# Tuning a minibinder against a MarR-type protein

The surface this minibinder covered was mostly helical and had two parts. One was a largely hydrophobic stretch toward the target's C-terminus, edged with acidic side chains. The other, earlier in the sequence, was a more polar patch around an exposed tyrosine. The target was an HTH marR-type domain-containing protein from Bacillota, possibly a single domain of it. All structures and binding outcomes here were computational predictions, not experimental measurements.

Target sequence: MFERDQIKVHGFTTSQCYCLLELRNKDGMPMNDLSVKMNLNSSTMTRIVDTLVRDGYIDREKDQQDRRIVIVKLTAKGEASANELSQHLDAYYSNILSHLPVGEIDEVFRSVSHLIAAFEKANPNCC

Starting binder, with three helices and an acidic tail: DLIDILERFADYGLHSSHRLRYHGRRLKEQLKELKKIKDPEEKRRLMYKYGLSYILHFLQFLFRKHFHKFFDDDDDDDDDDQ

Structure prediction before any mutation:
């Protein structure tokens, strides 16, 4: 919800944004590894990558040692967009943090950790 | 102390729903990067940002579970089970 609105200002879906961020500043990654990192099945990952390839953000190529492996890598355009997304999200979170009581931020995180633990205990077989 | 809290966030996400698992894994990787940072103030700044990001996704998960119809998030295509 909150982060999604920031991402849409840049013209990306949330999944496209995180795909770009996972590939940022890297020499490429096997498509299967990207699917695992994104926690997505291969068909969904392929569809997202297809869109980003079509729009000029990602290049695909076969691995030189095993041509069954597809390597995905950001283009120069993709790296620029990933950097802008990264900087925008950083500024978004920094602004939220600036409204928290100084000296109480650690306690806020600790209190949320207790809420998460209570949720887990109440729903031990969730998902 | 703060590192311990963030490790607990990541562990919860990894053993939770499909949507939180991605964010738990991402937080785990971010914590590995933090260990390489020498400047204590930069490290703390990043810990707060990474922690806040996870907290907001956790809250979004709770709201989607209880208020799905009102938020209509655009990530339905990414809702595949692992």
């Amino acid at each position: 919800m909150f982060e999604r609105d920031q991402i849409k200002v840049h013209g990306f879906t949330t999944s496209q944004c995180y795909c770009l961020l996972e590939l940022r500043n890297k020499d490429g990654m096997p498509m299967n590894d990207l699917s695992v990192k994104m926690n997505l099945n291969s068909s969904t990952m392929t569809r997202i990558v297809d869109t980003l390839v079509r729009d000029g953000y990602i290049d695909r190529e076969k691995d030189q040692q095993d041509r069954r492996i597809v390597i995905v890598k950001l283009t120069a355009k993709g790296e620029a967009s990933a950097n802008e997304l990264s900087q925008h999200l950083d500024a978004y979170y920094s602004n939220i943090l600036s409204h928290l009581p100084v000296g109480e931020i650690d306690e806020v995180f600790r209190s949320v950790s207790h809420l998460i633990a209570a949720f887990e205990k109440a729903n031990p077989n969730c998902c | 102390d703060l590192i311990d809290i963030l490790e607990r966030f990541a562990d919860y996400g990894l053993h939770s729903s499909h949507r939180l698992r991605y964010h738990g894994r991402r937080l785990k990787e971010q914590l590995k990067e933090l260990k390489k940072i020498k400047d204590p103030e930069e490290k703390r700044r990043l810990m707060y940002k990474y922690g806040l990001s996870y907290i907001l996704h956790f809250l979004q998960f709770l709201f989607r579970k209880h208020f799905h119809k009102f938020f209509d998030d655009d990530d339905d295509d990414d809702d595949d089970d692992q």

The binder's first and third helices lay against the hydrophobic stretch, including target Tyr93, Phe109 and Ile116, while its second faced target Tyr18, Glu22 and Lys37. Each trial was made from the best design so far and compared with it. Residues below belong to the binder unless marked as the target's.

## Trial 1

In p.Tyr12Phe + p.Ser17Gly + p.Gln60Glu, the original tyrosine rested on target Ile116 and Glu120, the serine grazed target Cys127, and the glutamine hydrogen-bonded to the backbone of target Met1.

The variant ranked worse and was dropped. Phe12 kept its contacts and added target Cys127, but Glu60 lost the backbone bond, and His18 lost its hydrogen bonds to target Asn39. Glycine may have loosened the loop holding His18.

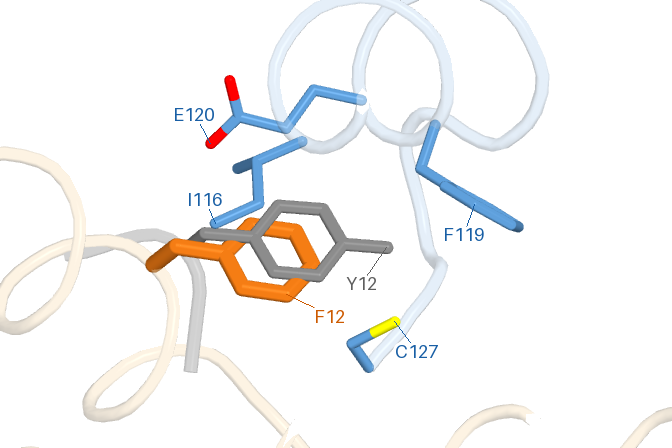
Binder p.Tyr12Phe near target Ile116, Glu120 and Cys127, with the old side chain gray, the new one orange and target residues blue. These views use one predicted model apiece and draw its polar contacts as dashes; some don't hold up in repeat predictions, and the text doesn't count them.

## Trial 2

Next came p.Leu6His + p.Phe61Trp + p.Phe71Thr. Leu6 lay against target Phe109 and Phe71 against target Met1, while Phe61 had no lasting contact.

The combination was computed to be strongly unfavorable, and the model could not place the binder reliably. A polar histidine may have suited the phenylalanine ring poorly, though the other substitutions could also have been responsible.

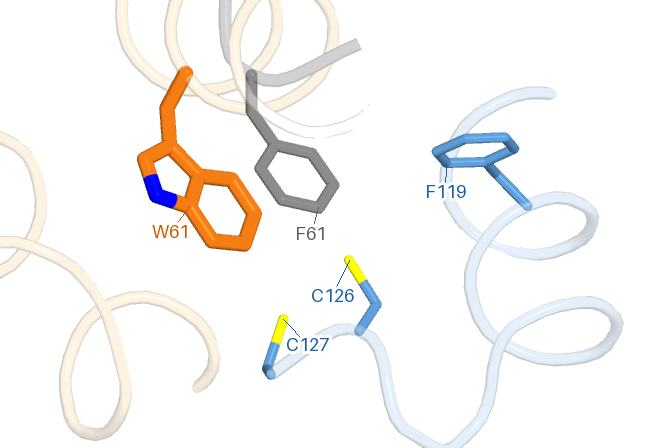
Binder p.Phe61Trp near target Phe119, Cys126 and Cys127.

## Trial 3

The third helix received p.Arg45Lys + p.Leu52Arg + p.Leu56Met. Arg45 brushed target Ser94, Leu52 nestled among target Tyr93, Ile96 and Leu97, and Leu56 shared that tyrosine.

This design was far less likely to bind, by the model, and had no trustworthy pose. Arg52 was the main suspect, since burying a charge among hydrophobic side chains costs favorable interactions with water.

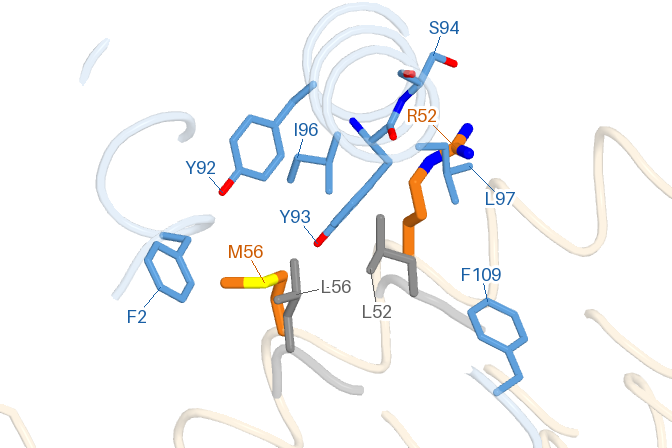
Binder p.Leu52Arg + p.Leu56Met near target Tyr93, Ile96 and Leu97, with the designs superimposed.

## Trial 4

This trial combined p.Tyr12Phe + p.Tyr48Arg + p.Leu52Ile. Tyr12 and Leu52 sat as before. Tyr48 covered target Leu97, Ile105 and Phe109 and hydrogen-bonded to target Asp106.

The ranking was essentially unchanged, so the starting design stayed. Arg48 formed a salt bridge with target Asp106 but left target Phe109, which Ile52 now reached. Phe12 added target Phe119 and Cys127, while Ser53 lost its hydrogen bond to target Tyr93. Gains and losses may have cancelled.

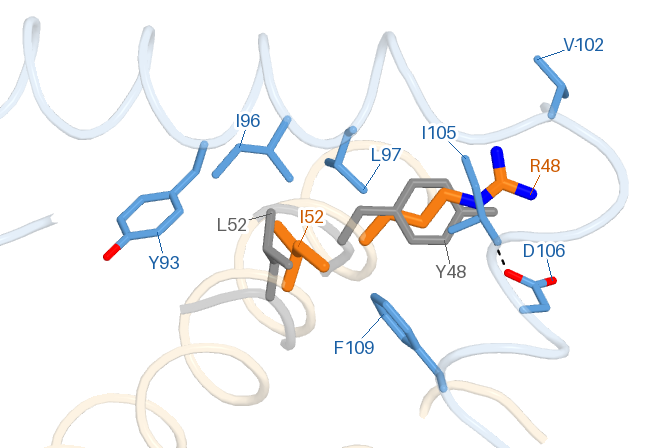
Binder p.Tyr48Arg + p.Leu52Ile near target Leu97, Asp106 and Phe109.

## Trial 5

Before p.Ser53Thr + p.Ile55Val + p.Phe71Val, Ser53 hydrogen-bonded to target Tyr93, Ile55 touched target Phe109 and Val112, and Phe71 met target Met1.

The variant underperformed in silico, and its pose shifted. Thr53 lacked the hydrogen bond, Val55 no longer reached target Phe109, and Val71 lost contact. The first helix also gave up some packing, suggesting that the smaller side chains seated the binder less well.

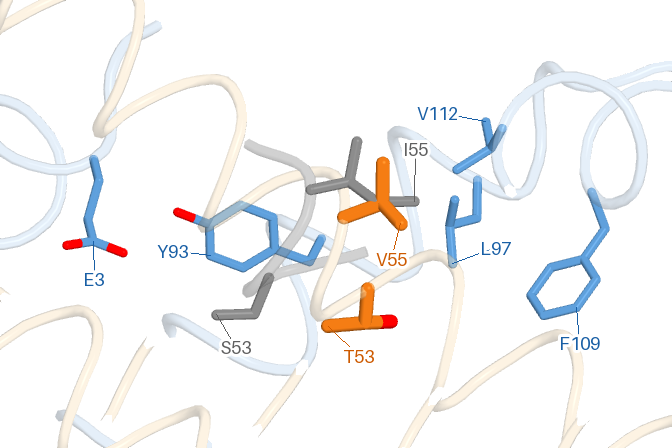
Binder p.Ser53Thr + p.Ile55Val near target Tyr93, Phe109 and Val112.

## Trial 6

In p.Arg21Lys + p.Tyr48Arg + p.Lys49Ile, Arg21 had only skimmed target Asn39. Tyr48 spanned target Leu97, Ile105, Asp106 and Phe109, and Lys49 lay on target Tyr93 while pairing with target Asp90.

The model ranked this better, making it the best design so far. Lys21 settled against target Asn39, and Ile49 kept the tyrosine contact without the salt bridge. Arg48 paired with target Asp106 while retaining the hydrophobic contacts. Arginine's long stem and charged tip plausibly suited this boundary, although no substitution was tested alone.

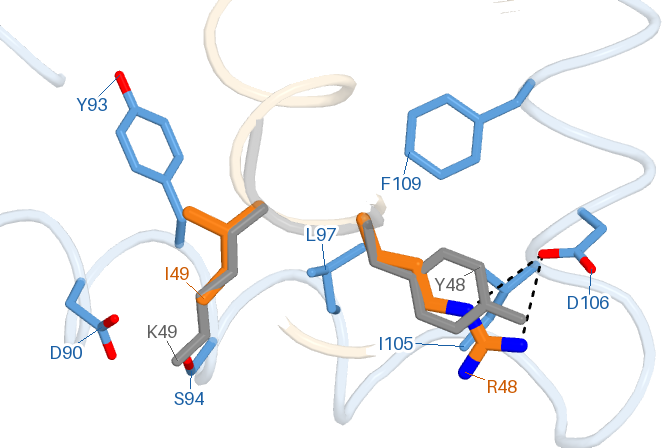
Binder p.Tyr48Arg + p.Lys49Ile near target Asp90, Tyr93 and Asp106.

## Trial 7

The substitutions were p.His23Leu + p.Leu46Phe + p.Asp81Asn. His23 leaned on target Tyr18, Leu46 was just within reach of target Asp90, and Asp81 had no stable partner.

The design ranked far worse. None of the new residues held a contact, His57 lost its hydrogen bond to target Tyr18, and Ile49 traded target Tyr93 for Asp90. Weaker support around both tyrosines may explain the drop.

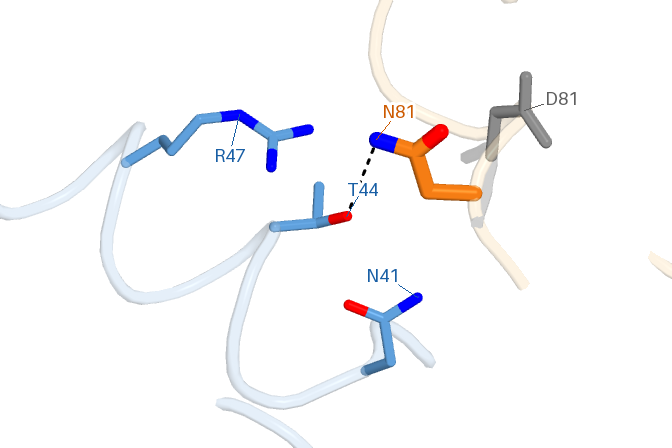
Binder p.Asp81Asn near target Asn41, Thr44 and Arg47.

## Trial 8

With p.Ile49Arg + p.Asp74Gln + p.Asp76Phe, the trial replaced an isoleucine lying on target Tyr93 and two tail aspartates. Asp74 had no regular contact, and Asp76 grazed target Arg4, Thr14 and Ser15.

The variant underperformed badly in silico, leaving its placement uncertain. Lysine had been tolerated at position 49, so positive charge there was an incomplete explanation, and the cause remained unclear.

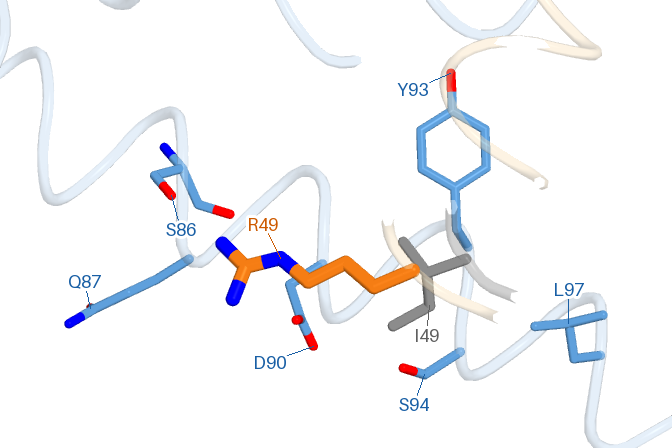
Binder p.Ile49Arg near target Asp90 and Tyr93, with the designs superimposed.

## Trial 9

Next was p.Tyr22Gln + p.Leu56Trp + p.Phe58Asn. Tyr22 sat among target Tyr18, Lys37 and Met38 and hydrogen-bonded to target Glu22. Leu56 touched target Tyr93, and Phe58 touched target Ile116.

These changes were computed to be highly unfavorable. Gln22 kept only target Met38, and Asn58 put a polar amide against target Ile116, which Phe9 no longer touched. Trp56 added target Phe2, but losing two aromatic rings probably mattered more.

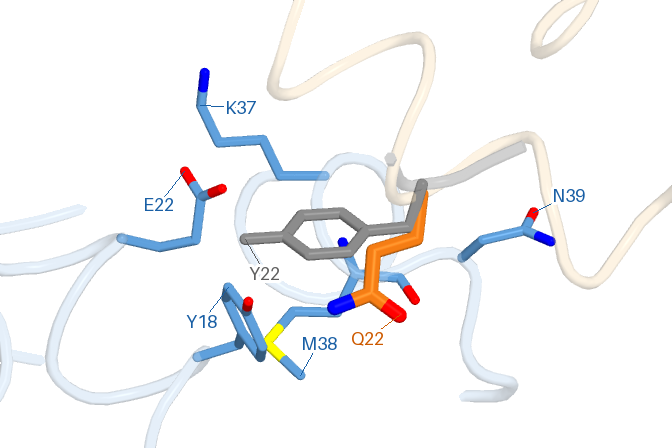
Binder p.Tyr22Gln near target Tyr18, Glu22, Lys37 and Met38.

## Trial 10

In p.Leu2Ile + p.Leu46Asp + p.Gly51Ser, Leu2 had rested on target Phe109, Gly51 had lain at the edge of that ring, and Leu46 had brushed target Asp90.

By the model, binding became much less likely, and no dependable pose emerged. Asp46 may have repelled the target's aspartate, or Ser51 may have crowded a space that only glycine fitted.

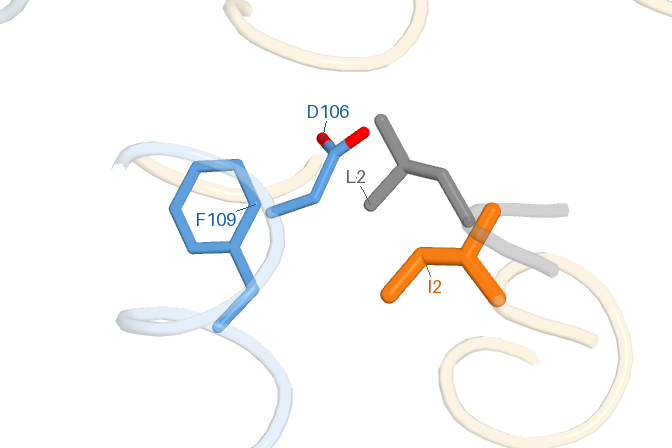
Binder p.Leu2Ile near target Asp106 and Phe109.

## Trial 11

This trial made p.Phe9Lys + p.His57Tyr + p.Lys65Met. Phe9 covered target Val112, Ser113 and Ile116, His57 hydrogen-bonded to target Glu3 and Tyr18, and Lys65 had no persistent contact.

It ranked much worse, with no reliable bound arrangement. Lysine probably fitted the hydrophobic site poorly, and the longer tyrosine may have been unable to reproduce histidine's bonds.

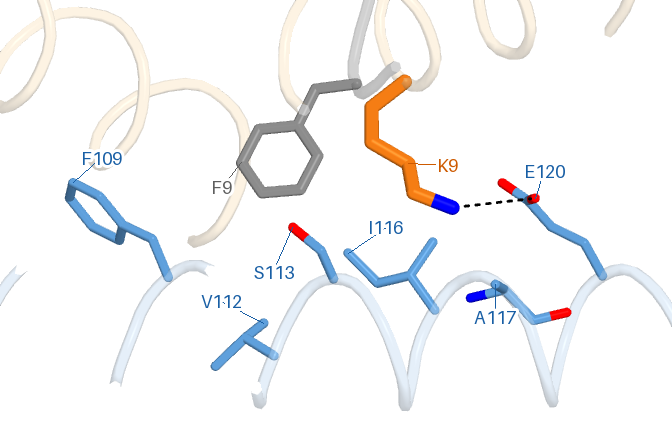
Binder p.Phe9Lys near target Val112, Ser113 and Ile116.

## Trial 12

Before p.Ile5Leu + p.Tyr22Phe + p.Glu29Lys, Ile5 touched target Phe109 and Arg110, and Tyr22 hydrogen-bonded to target Glu22. Glu29 sat near that same acid but paired with target Lys37.

The result was computed to be very unfavorable, and the model could not settle on a pose. Phe22 lacked the bonding hydroxyl, and Lys29 would have faced another lysine. Either could have disrupted the polar patch.

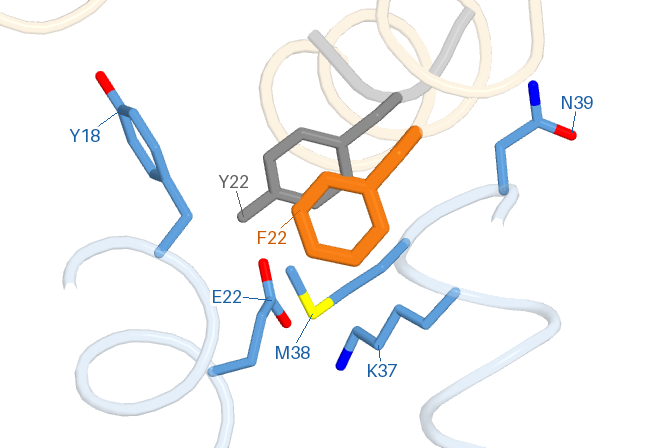
Binder p.Tyr22Phe near target Tyr18, Glu22 and Lys37, with the designs superimposed.

## Trial 13

The substitutions were p.Tyr12Phe + p.His18Gly + p.Asp74Glu. Tyr12 lay on target Ile116 and Glu120, His18 bonded through its backbone to target Asn39, and Asp74 had no fixed partner.

The variant outperformed the best design so far in silico and replaced it. Phe12 and Gly18 preserved those contacts, Glu74 stayed free, and Arg19 gained a hydrogen bond to target Ser15. Glycine may have let the loop settle more comfortably. Phe12 had now accompanied worse, unchanged and better rankings, so its contribution was uncertain.

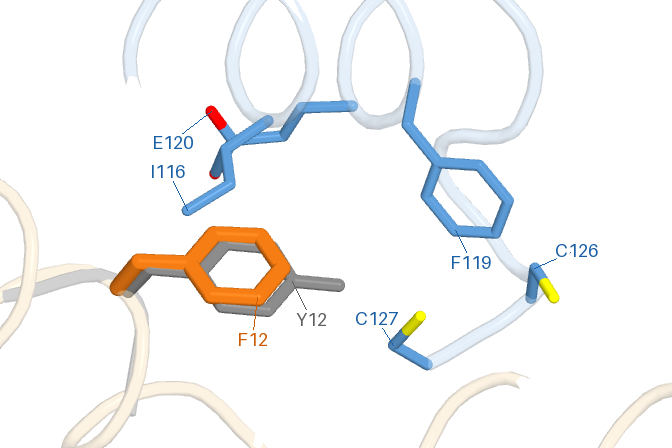
Binder p.Tyr12Phe near target Ile116, Phe119 and Glu120.

## Trial 14

In p.Arg25Trp + p.Asp72Ser + p.Asp79His, the arginine had hydrogen-bonded to the backbone of target Val36 and Lys37. Asp72 had no steady partner, and Asp79 skimmed target Thr13.

The design performed about equally in silico and was not kept. Trp25 lay against target Glu22 and Lys37, perhaps making up for the lost bonds with packing. Neither new tail residue engaged the target.

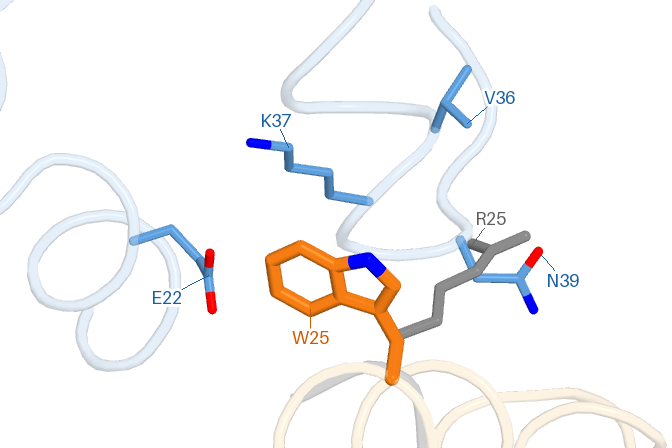
Binder p.Arg25Trp near target Glu22, Val36 and Lys37.

## Trial 15

Next came p.Leu56Phe + p.Gln60Glu + p.Asp81Asn. Leu56 touched target Tyr93, Gln60 no longer had a stable contact, and Asp81 grazed target Arg47.

This variant was more likely to bind, by the model, and became the best design so far. Phe56 reached target Ile96 as well as Tyr93, and Leu52 gained target Phe109. Glu60 and Asn81 only brushed target Arg4 and Ser15, respectively. Fuller hydrophobic packing was the likeliest explanation, though it was not isolated.

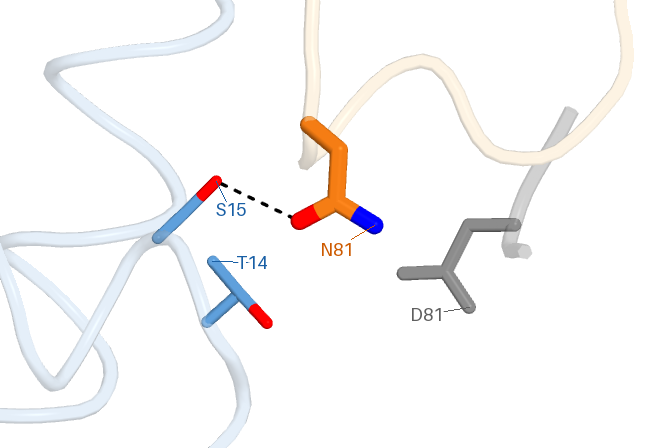
Binder p.Asp81Asn near target Thr14 and Ser15, with the designs superimposed.

## Trial 16

Before p.Phe9Val + p.Lys21Glu + p.Leu52Gln, Phe9 covered target Val112, Ser113 and Ile116, and Lys21 touched target Asn39. Leu52 sat among target Tyr93, Ile96, Leu97 and Phe109.

The ranking was far worse, and the binder's position became uncertain. Shrinking one hydrophobic anchor and making another polar probably hurt, and the charge reversal may have contributed.

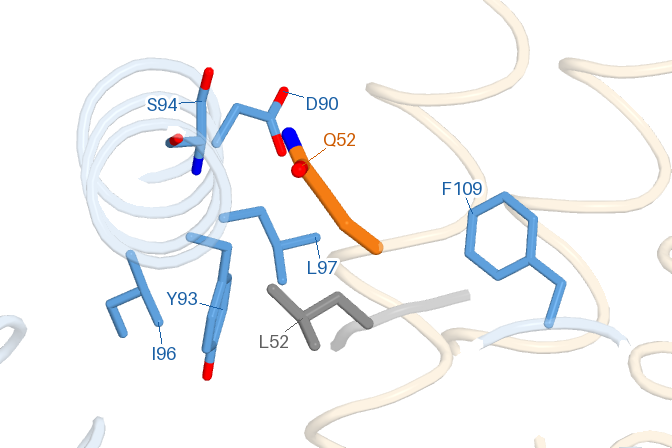
Binder p.Leu52Gln near target Tyr93, Ile96, Leu97 and Phe109.

## Trial 17

The set p.Gly18His + p.Arg19Gly + p.Lys21Arg included two starting residues. Gly18 had bonded through its backbone to target Asn39, which Lys21 also touched. Arg19 had lightly contacted target Thr14, Ser15, Tyr18 and Met38.

It underperformed in silico. Arg21 still met target Asn39, but His18 lacked the backbone bond and Gly19 made no lasting contact. Glycine may also have destabilized the start of the second helix.

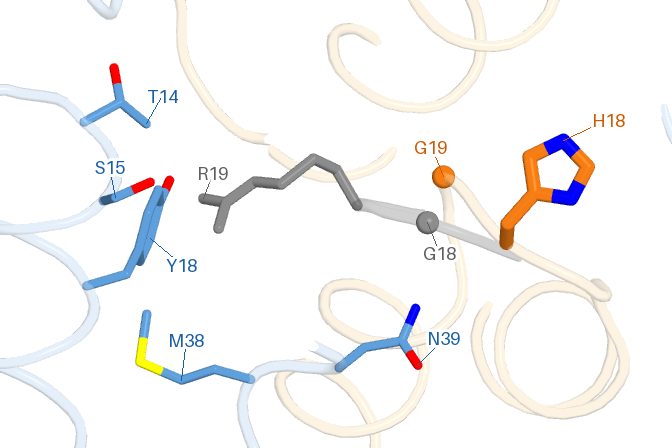
Binder p.Gly18His + p.Arg19Gly near target Ser15, Tyr18 and Asn39.

## Trial 18

In p.Asp1Asn + p.Lys21Asp + p.Arg26Tyr, Asp1 had skimmed target Arg110 and Lys21 had touched target Asn39. Arg26 had lain on target Tyr18 while pairing with target Glu22.

The model rated the set strongly unfavorable. Asn1 lost contact, Asp21 hydrogen-bonded to target Asn39, and Tyr26 kept both neighbors without the salt bridge. Arg25 and Glu29 also lost their polar links to target Lys37, suggesting that the charge network had unraveled.

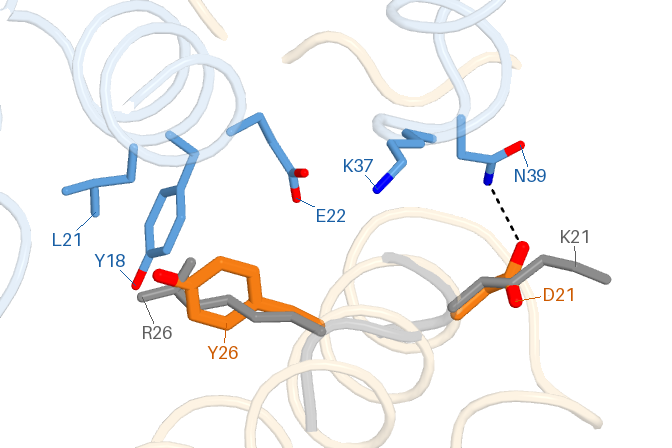
Binder p.Arg26Tyr + p.Lys21Asp near target Tyr18, Glu22 and Asn39.

## Trial 19

The set p.Arg8Ile + p.Arg26His + p.Arg45Ile replaced three arginines. Arg8 grazed target Ser113, Arg26 paired with target Glu22 and touched target Tyr18, and Arg45 now paired with target Asp90.

The variant was less likely to bind, by the model, and was discarded. Ile8 rested on target Ser113, but His26 and Ile45 lost contact. The missing salt bridges probably outweighed the added packing.

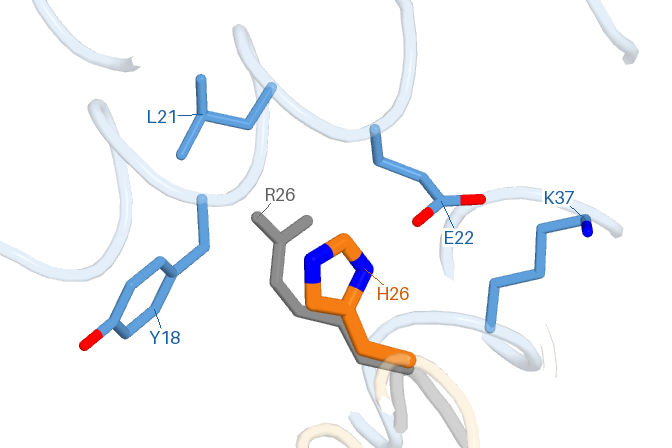
Binder p.Arg26His near target Tyr18 and Glu22.

## The final design

The overall best came from trial 15 and carried the substitutions of trials 6, 13 and 15. It ranked far better than the start, with a confidently predicted interface.

Final sequence: DLIDILERFADFGLHSSGRLKYHGRRLKEQLKELKKIKDPEEKRRLMRIYGLSYIFHFLEFLFRKHFHKFFDDEDDDDDDNQ

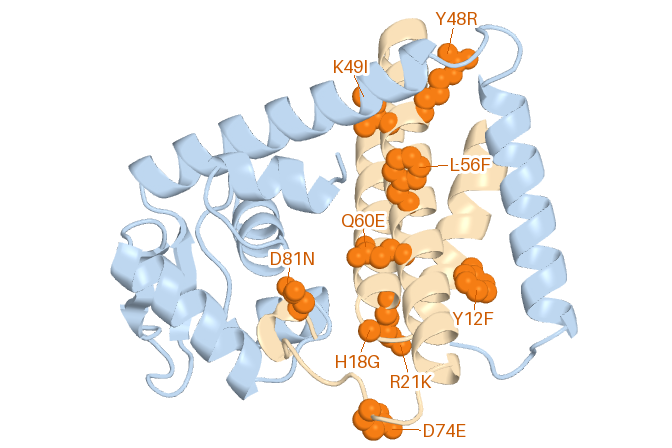
The final complex, with the target pale blue, the binder pale orange and side chains differing from the start as orange spheres.

## What the predictions favor

On the hydrophobic stretch, the predictions favored substantial nonpolar side chains. Leu2, Ile5 and Ile55 met target Phe109, while Phe9, Phe12 and Phe58 surrounded target Ile116. Ile49, Leu52 and Phe56 covered target Tyr93. At the acidic edges, Arg45 and Arg48 paired with target Asp90 and Asp106.

The polar patch favored rings and matched charges: Tyr22, His23 and His57 around target Tyr18, Arg26 opposite target Glu22, and Glu29 opposite target Lys37. Gly18 and Lys21 met target Asn39. The tail supplied no steady contact in the final design.

The predictions argued against charged or polar side chains at positions 9, 52 and 58, smaller ones at 9 and 55, acids at 21, and replacing Tyr22 or Arg26. Because substitutions always came in groups, each of these preferences remained an inference.